# Shaping a nanobody against a phage tail assembly protein

The target is a phage tail assembly protein from a marine sediment metagenome. Its binding site is mostly helical, with an adjoining loop near the end of the chain.

Target sequence: MEEIESKVPKLEIDAKNRIVEQTKEIPLIVNGKKTMITIRKLSTGVRNKIRSECSKTTILGGQPQVKVDELEIQEKILAKAIVKAPFEISVEGIKSLPCEVTDYIFEAYTLFAEPTLKKNLE

Starting nanobody: QVQLVESGGGSAQPGGSLRLSCAVSGSSFFIFLMGWFRQAPGKQRELVARISRSGKKKNYADSVKGRFTISRDNGWNTVYLQSNSLKPEDSAVYYCNVNAFHFGDFLLAYYWGQGTQVTVSS

Here is the predicted structure of the unmutated complex.
């Protein structure tokens, strides 16, 4: 049984009552050398805007269907979440990365920044 | 909605082989990890093998190393467990497990299959 305490989110506020941006460094091997990429948690506003921009309504069989563009979401999330990296930090820069690199960074971001739905089987 | 369909279970003789499959279907998800757990009567569910999205990181329980091989097909979102040199102690219900990020809800979730029985006769 998972404890509620493990899911209590943390908020950091500085001495001027401003929200402190939460970041994490993750490793990437670049040209044979370990390099650190810095990622951050996204604000609610940024996340909501990305979700809205990447959601499209289409008509299929006379019925509206809401579909999300998963690759566009992934790219926009990373373009906003990466703070420091040895490559261009933009949607275009993310698109030019090998898929395995993009997937690795995205996994690290989601584990760091997004809530977990626990116990969908018990 | 993520759905998992397991197949390939059944009966085998000692020394025999079975190939388990788990197909993951649904939309709006990004799978980080796929794997197999097993549970024999009266015992706790234990990890058998898991594989990262890229296929480059694989983990095996000590009891199956050298005999079981995990693999995945990203085109069909399918994970396989090739189970060779089967022993009576491998008899258990085998469960597929998937860790995924859902793009629509922006959350991580664990998904489990219903299980498939593997029985190795003595």
């Amino acid at each position: 049984m998972e404890e509620i305490e493990s899911k209590v989110p943390k908020l950091e506020i500085d001495a001027k009552n401003r929200i402190v941006e939460q970041t994490k460094e993750i490793p990437l091997i670049v040209n044979g050398k370990k390099t650190m990429i810095t990622i951050r948690k996204l604000s609610t506003g940024v996340r909501n805007k990305i979700r809205s921009e990447c959601s499209k309504t289409t008509i299929l069989g006379g019925q509206p269907q809401v579909k999300v563009d998963e690759l566009e979401i992934q790219e926009k999330i990373l373009a906003k979440a990466i703070v420091k990296a040895p490559f261009e930090i933009s949607v275009e820069g993310i698109k030019s990365l090998p898929c395995e690199v993009t997937d690795y960074i995205f996994e690290a971001y989601t584990l760091f920044a997004e809530p977990t739905l626990k116990k969908n089987l018990e | 909605q993520v759905q998992l369909v397991e197949s390939g279970g059944g009966s085998a003789q000692p020394g025999g082989s079975l190939r388990l499959s788990c197909a993951v279907s649904g939309s709006s998800f990004f799978i980080f990890l796929m794997g197999w757990f097993r549970q024999a009567p009266g015992k706790q569910r234990e990890l058998v093998a898991r594989i990262s999205r890229s296929g480059k990181k694989k983990n095996y329980a000590d009891s199956v190393k050298g005999r079981f091989t995990i693999s995945r097909d990203n085109g069909w979102n399918t994970v396989y467990l090739q189970s060779n040199s089967l022993k009576p102690e491998d008899s258990a219900v085998y469960y597929c497990n998937v860790n995924a990020f859902h793009f629509g809800d922006f959350l991580l979730a664990y998904y489990w299959g219903q299980g498939t029985q593997v029985t190795v006769s003595s």

The site includes the target's hydrophobic I73, I77 and F106, its acidic D103 and E107, and its E114–L117 loop. Of the nanobody's three binding loops, CDR1 and CDR2 start near the acidic pair, while CDR3 spans the hydrophobic patch and the target loop.

All structures and outcomes here are computed rather than measured, so real binding may differ. Each mutant is built from and compared with the reference, the best design so far. Replacements are always in the binder.

1. Does binding get better or worse with D105T? Prediction: better, most likely. In CDR3, aspartate only grazes target R47 and R51, and threonine only R51, so the local contacts do not explain the gain. Elsewhere, binder Y110 takes over from W112 against target L121. This mutant becomes the reference.

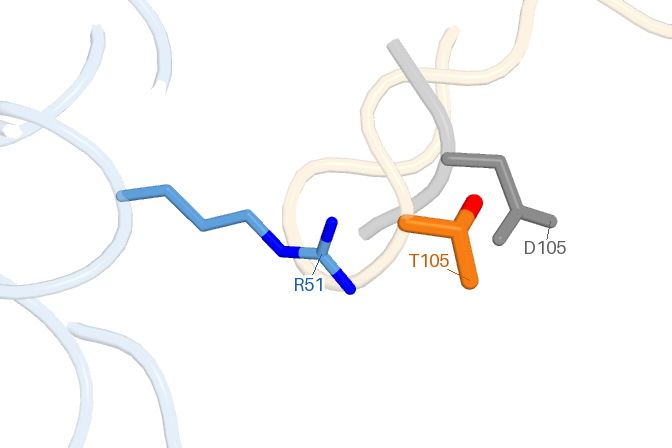
D105T near target R51, with the old side chain gray, the new one orange and the target blue. In every panel, a dashed line is a polar contact in that particular model; the text counts only contacts that most of the models share.

2. Which binds more tightly, R53K+L108M or the reference? Prediction: the reference. In CDR2, lysine still touches target D103 but loses arginine's salt bridge. In CDR3, methionine keeps leucine's contact with target L111 and adds T110, T116 and a backbone hydrogen bond to L117. The lost bridge may outweigh those gains, though neither replacement is tested alone.

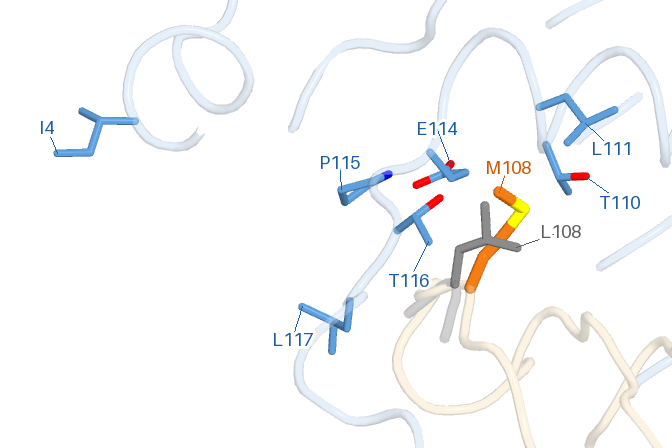
L108M among target T110, L111, T116 and L117.

3. Would Y110F make the complex more or less stable? Prediction: less stable. Both rings rest against target L121 from this CDR3 position. Only a hydroxyl is removed, and the contacts do not show why it matters.

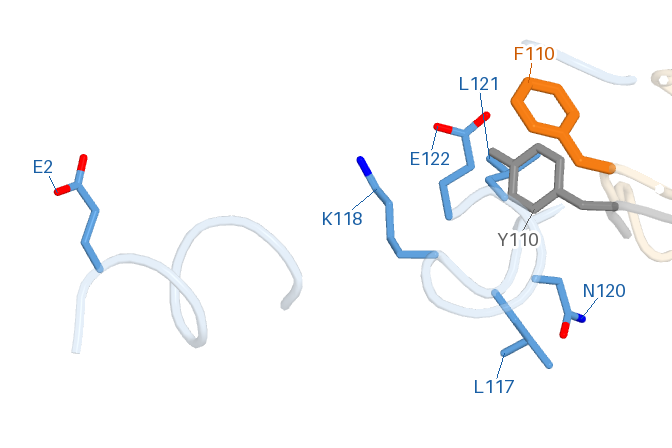
Y110F with target L117, N120 and L121.

4. How is binding affected by F101W+L108R+A109Y+Y110D? Prediction: negatively. Within CDR3, tryptophan additionally reaches target I77, and arginine trades target L111 for a hydrogen bond to T116. The new tyrosine meets target L121, while aspartate gives that contact up. Losing the ring at binder position 110 may hurt, but the four effects cannot be separated.

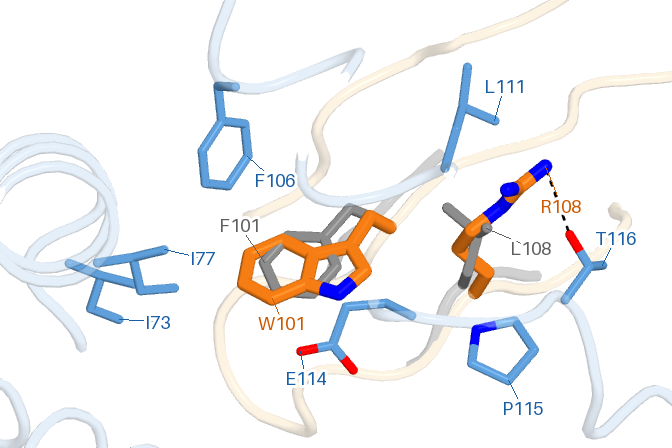
L108R and F101W with target I77, F106, L111 and T116.

5. Is binding better or worse with K56V+L108N? Prediction: better, most likely. In CDR2, a lysine without a steady partner becomes a valine lying against target Y104. Asparagine exchanges leucine's contact with target L111 for hydrogen bonds to the backbone of target T110 and E114, while its own backbone pairs with P115 and L117. Binder S52 and R53 also gain hydrogen bonds to target E107. Either replacement could be responsible, and both carry forward.

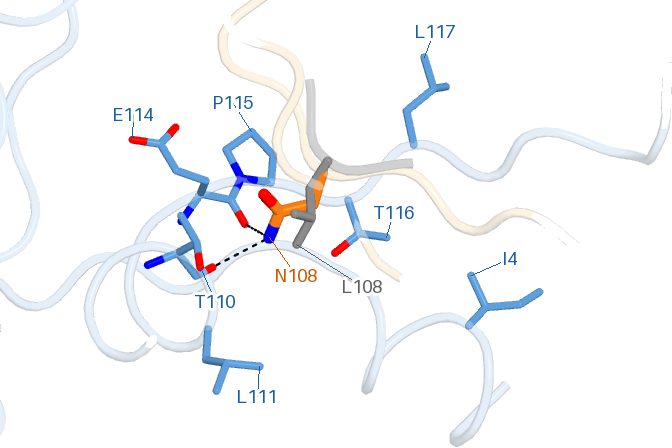
L108N beside target T110, L111 and the E114–L117 loop.

6. Which holds the target more tightly, G104R+N108R or the reference? Prediction: the reference, by far. In CDR3, R104 only brushes target R51, V66 and V68, so it may sacrifice glycine's flexibility for little return. Binder R108 gains a hydrogen bond to target T116 but loses those to T110, E114 and L117.

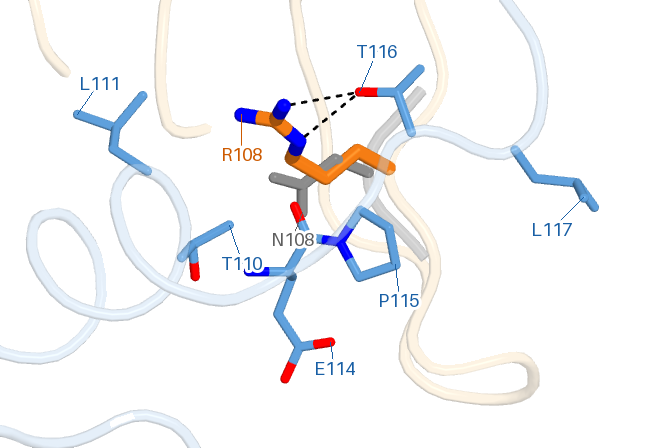
N108R with target T110, E114, P115 and T116.

7. With F30L+S52N, is the complex more or less stable? Prediction: much less stable. In the reference, CDR1's F30 covers target D103, F106 and E107, and CDR2's S52 hydrogen-bonds to that same glutamate. The mutant cannot be placed reliably on the target, so its new contacts are unknown.

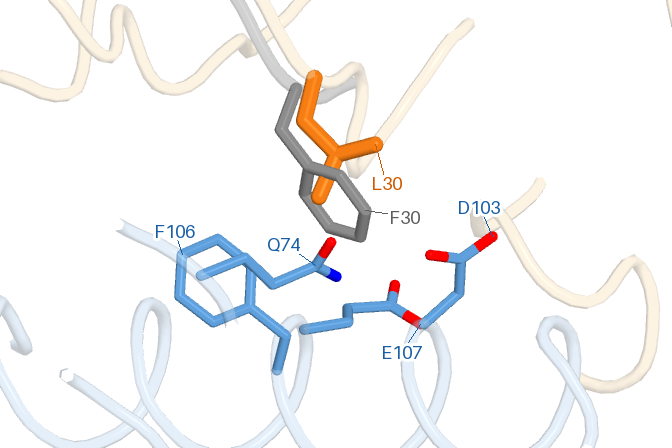
F30L with target D103, F106 and E107.

8. What does T105P+N108R do to binding? Prediction: it weakens it greatly. Binder T105 hydrogen-bonds to target R51 through its backbone, whereas proline merely skims R47 and R51. Arginine keeps most of asparagine's hydrogen bonds, which suggests, without proving it, that proline's rigid backbone suits this part of CDR3 poorly.

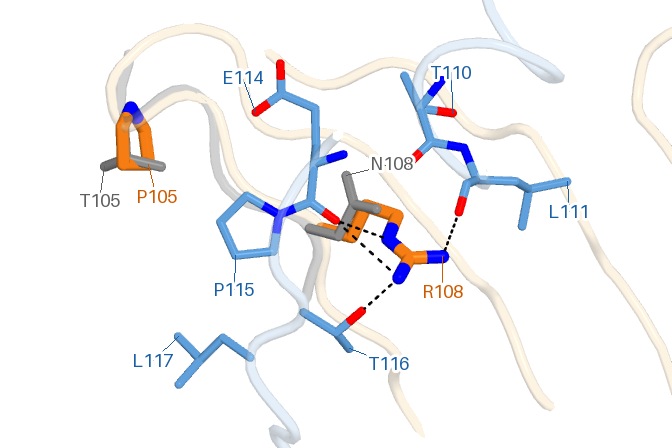
N108R and T105P, with target T110, L111 and E114–L117.

9. Does binding improve or worsen with F103S+F106T+N108R+Y110W? Prediction: it most likely gets far worse. Binder F103 and F106 normally cover a patch around target I73, while binder N108 and Y110 meet the target loop. No dependable bound arrangement emerges for the mutant. Swapping two rings for small polar groups plausibly strips away hydrophobic contact, though the other replacements may contribute.

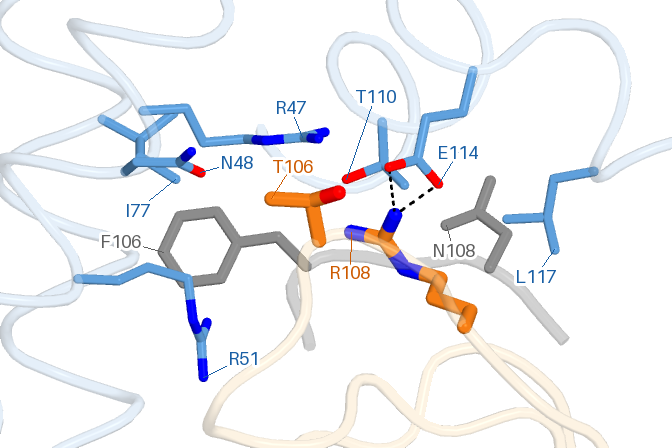
F106T and N108R with target R47, R51, I77 and E114.

10. Which binds more tightly, T105E+A109Y or the reference? Prediction: neither; they look equivalent. Glutamate trades the backbone hydrogen bond to target R51 for a salt bridge with K119. Tyrosine leans on target L117 and K119, where alanine hardly reaches L117. Gains and losses may cancel, and the reference stays.

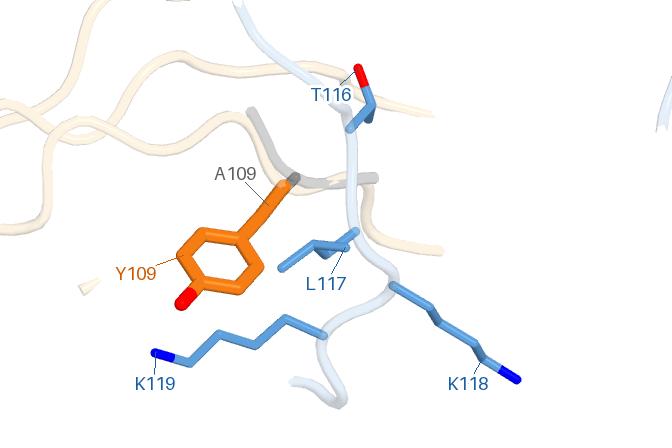
A109Y beside target L117 and K119.

11. Would S54T leave the complex more or less stable? Prediction: less stable. In CDR2, serine hydrogen-bonds to target E107 through both backbone and side chain. Threonine adds contact with target D103 but keeps only the backbone bond, probably a poor exchange.

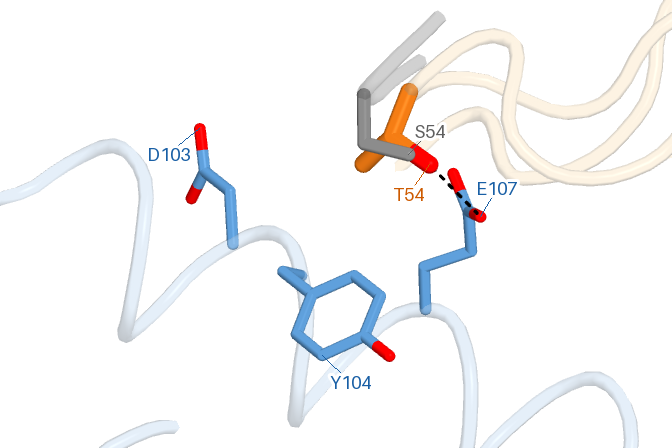
S54T with target D103, Y104 and E107.

12. How does binding respond to F101Y+Y110K? Prediction: very negatively. Tyrosine retains contact with target F106, T110 and E114, and lysine with T116. However, binder F32 loses target T110, and binder F106 loses target I50. The added hydroxyl or charge may disturb the fit, but the contacts hardly explain so large a drop.

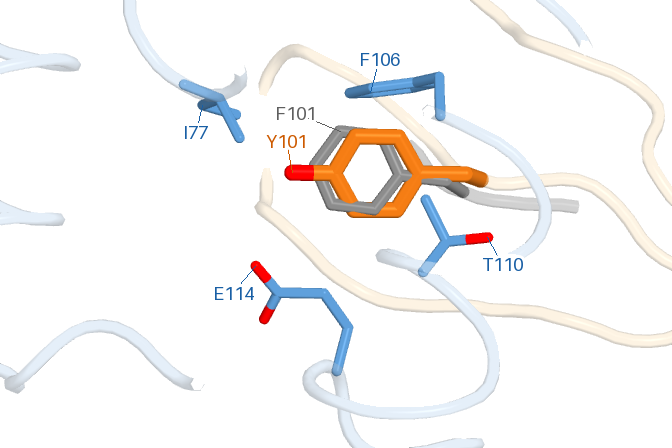
F101Y among target I77, F106, T110 and E114.

13. Is binding better or worse with F32V? Prediction: most likely neither. This CDR1 ring touches target E107, T110 and L111, while valine reaches only L111. The extra bulk seems dispensable, and the reference is unchanged.

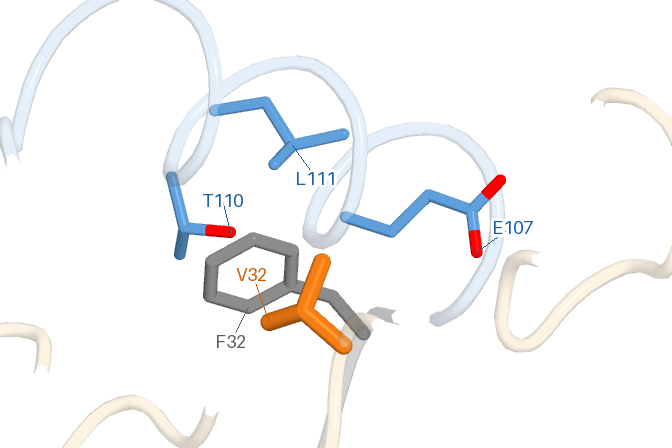
F32V with target E107, T110 and L111.

14. Which binds more tightly, S28G+F32V+L107F+N108R or the reference? Prediction: the mutant. In CDR1, glycine keeps only serine's backbone hydrogen bond to target E70, and valine again touches L111. In CDR3, phenylalanine inherits leucine's place against target P115 and L117. Arginine now preserves all of asparagine's hydrogen bonds while also lying along target T110 and L111, and binder N99 gains a hydrogen bond to target T116. That combination may help, but R108 also appears in losing mutants, so the credit belongs to the set. All four carry forward.

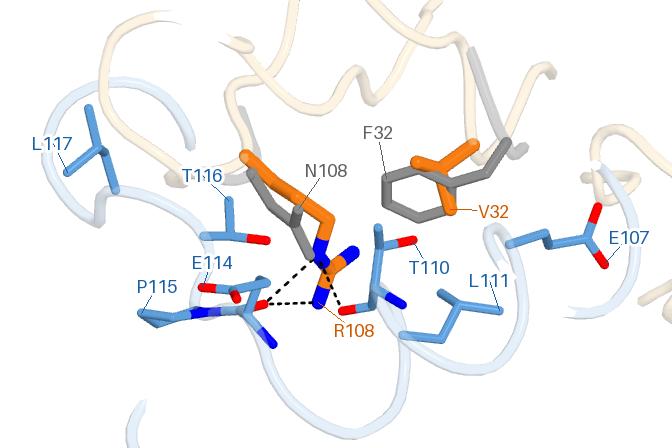
N108R and F32V with target E107, T110, L111 and E114–L117.

15. Would S54T+A109Y make the complex more or less stable? Prediction: about equally stable. This time threonine keeps both hydrogen bonds to target E107, which may be why the earlier penalty is absent. Tyrosine reaches target L117, N120 and L121, well beyond alanine, yet the pair brings no net gain and is not kept.

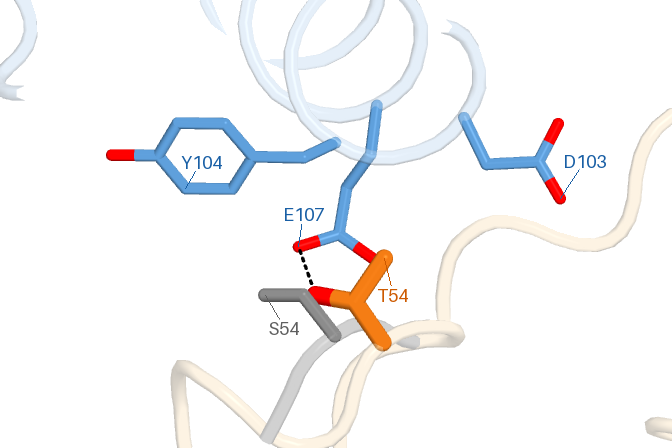
S54T beside target D103, Y104 and E107.

16. How is binding affected by R108F? Prediction: very negatively. The ring sits against target T110, E114 and L117, but all of arginine's hydrogen bonds disappear, as does the one from binder N99 to target T116. Hydrophobic contact apparently cannot substitute for this polar network.

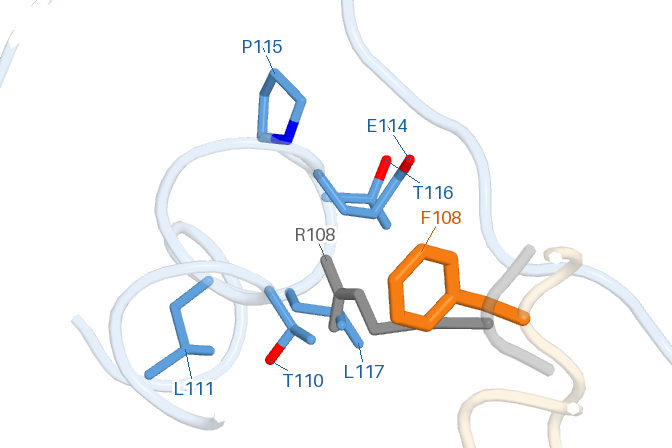
R108F among target T110, E114, T116 and L117.

17. Does binding get better or worse with S52G+V56I? Prediction: worse, most likely. Isoleucine meets target Y104 just as valine does. Glycine lacks the hydroxyl that bonds to target E107, and binder S54 also loses a hydrogen bond there, making the looser hold on this glutamate the likelier cause.

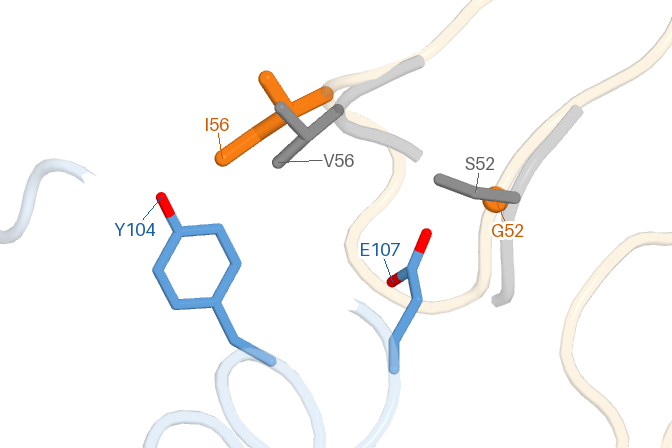
V56I and S52G with target Y104 and E107.

The best design is mutant 14, which carries S28G+F32V+K56V+D105T+L107F+L108R relative to the start. It is predicted to bind far better than the starting nanobody, with a confidently modelled interface.

Final sequence: QVQLVESGGGSAQPGGSLRLSCAVSGSGFFIVLMGWFRQAPGKQRELVARISRSGVKKNYADSVKGRFTISRDNGWNTVYLQSNSLKPEDSAVYYCNVNAFHFGTFFRAYYWGQGTQVTVSS

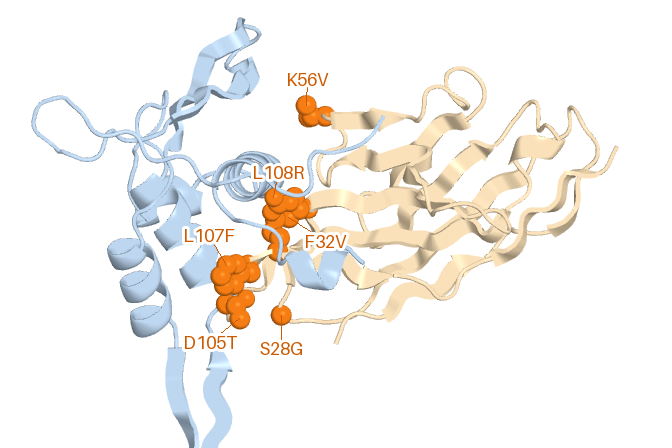
The final complex, with the target pale blue, the binder pale orange and side chains that differ from the start as orange spheres.

What does this target want from a binder? The predictions favor phenylalanines at binder positions 30, 101, 103 and 106, covering the helical surface around target I73, I77 and F106. Every mutant that alters one fares worse, although each also carries other replacements. Valine suffices at binder positions 32 and 56, against target L111 and Y104 respectively.

Around that core, the predictions favor specific polar contacts. Binder S52 and S54 offer hydroxyls to target E107, and binder R53 pairs with target D103. Binder position 108 does best with a hydrogen-bond donor, asparagine or, in the right company, arginine, that reaches the backbone of target T110 and E114. Tyrosine is preferred to phenylalanine at binder position 110.

The predictions argue against phenylalanine at 108, shrinking the core rings and giving up hydrogen bonds to target E107. More tentatively, they disfavor arginine at binder position 104 and proline at 105. Extra contact alone, as from tyrosine at 109, brings no evident benefit.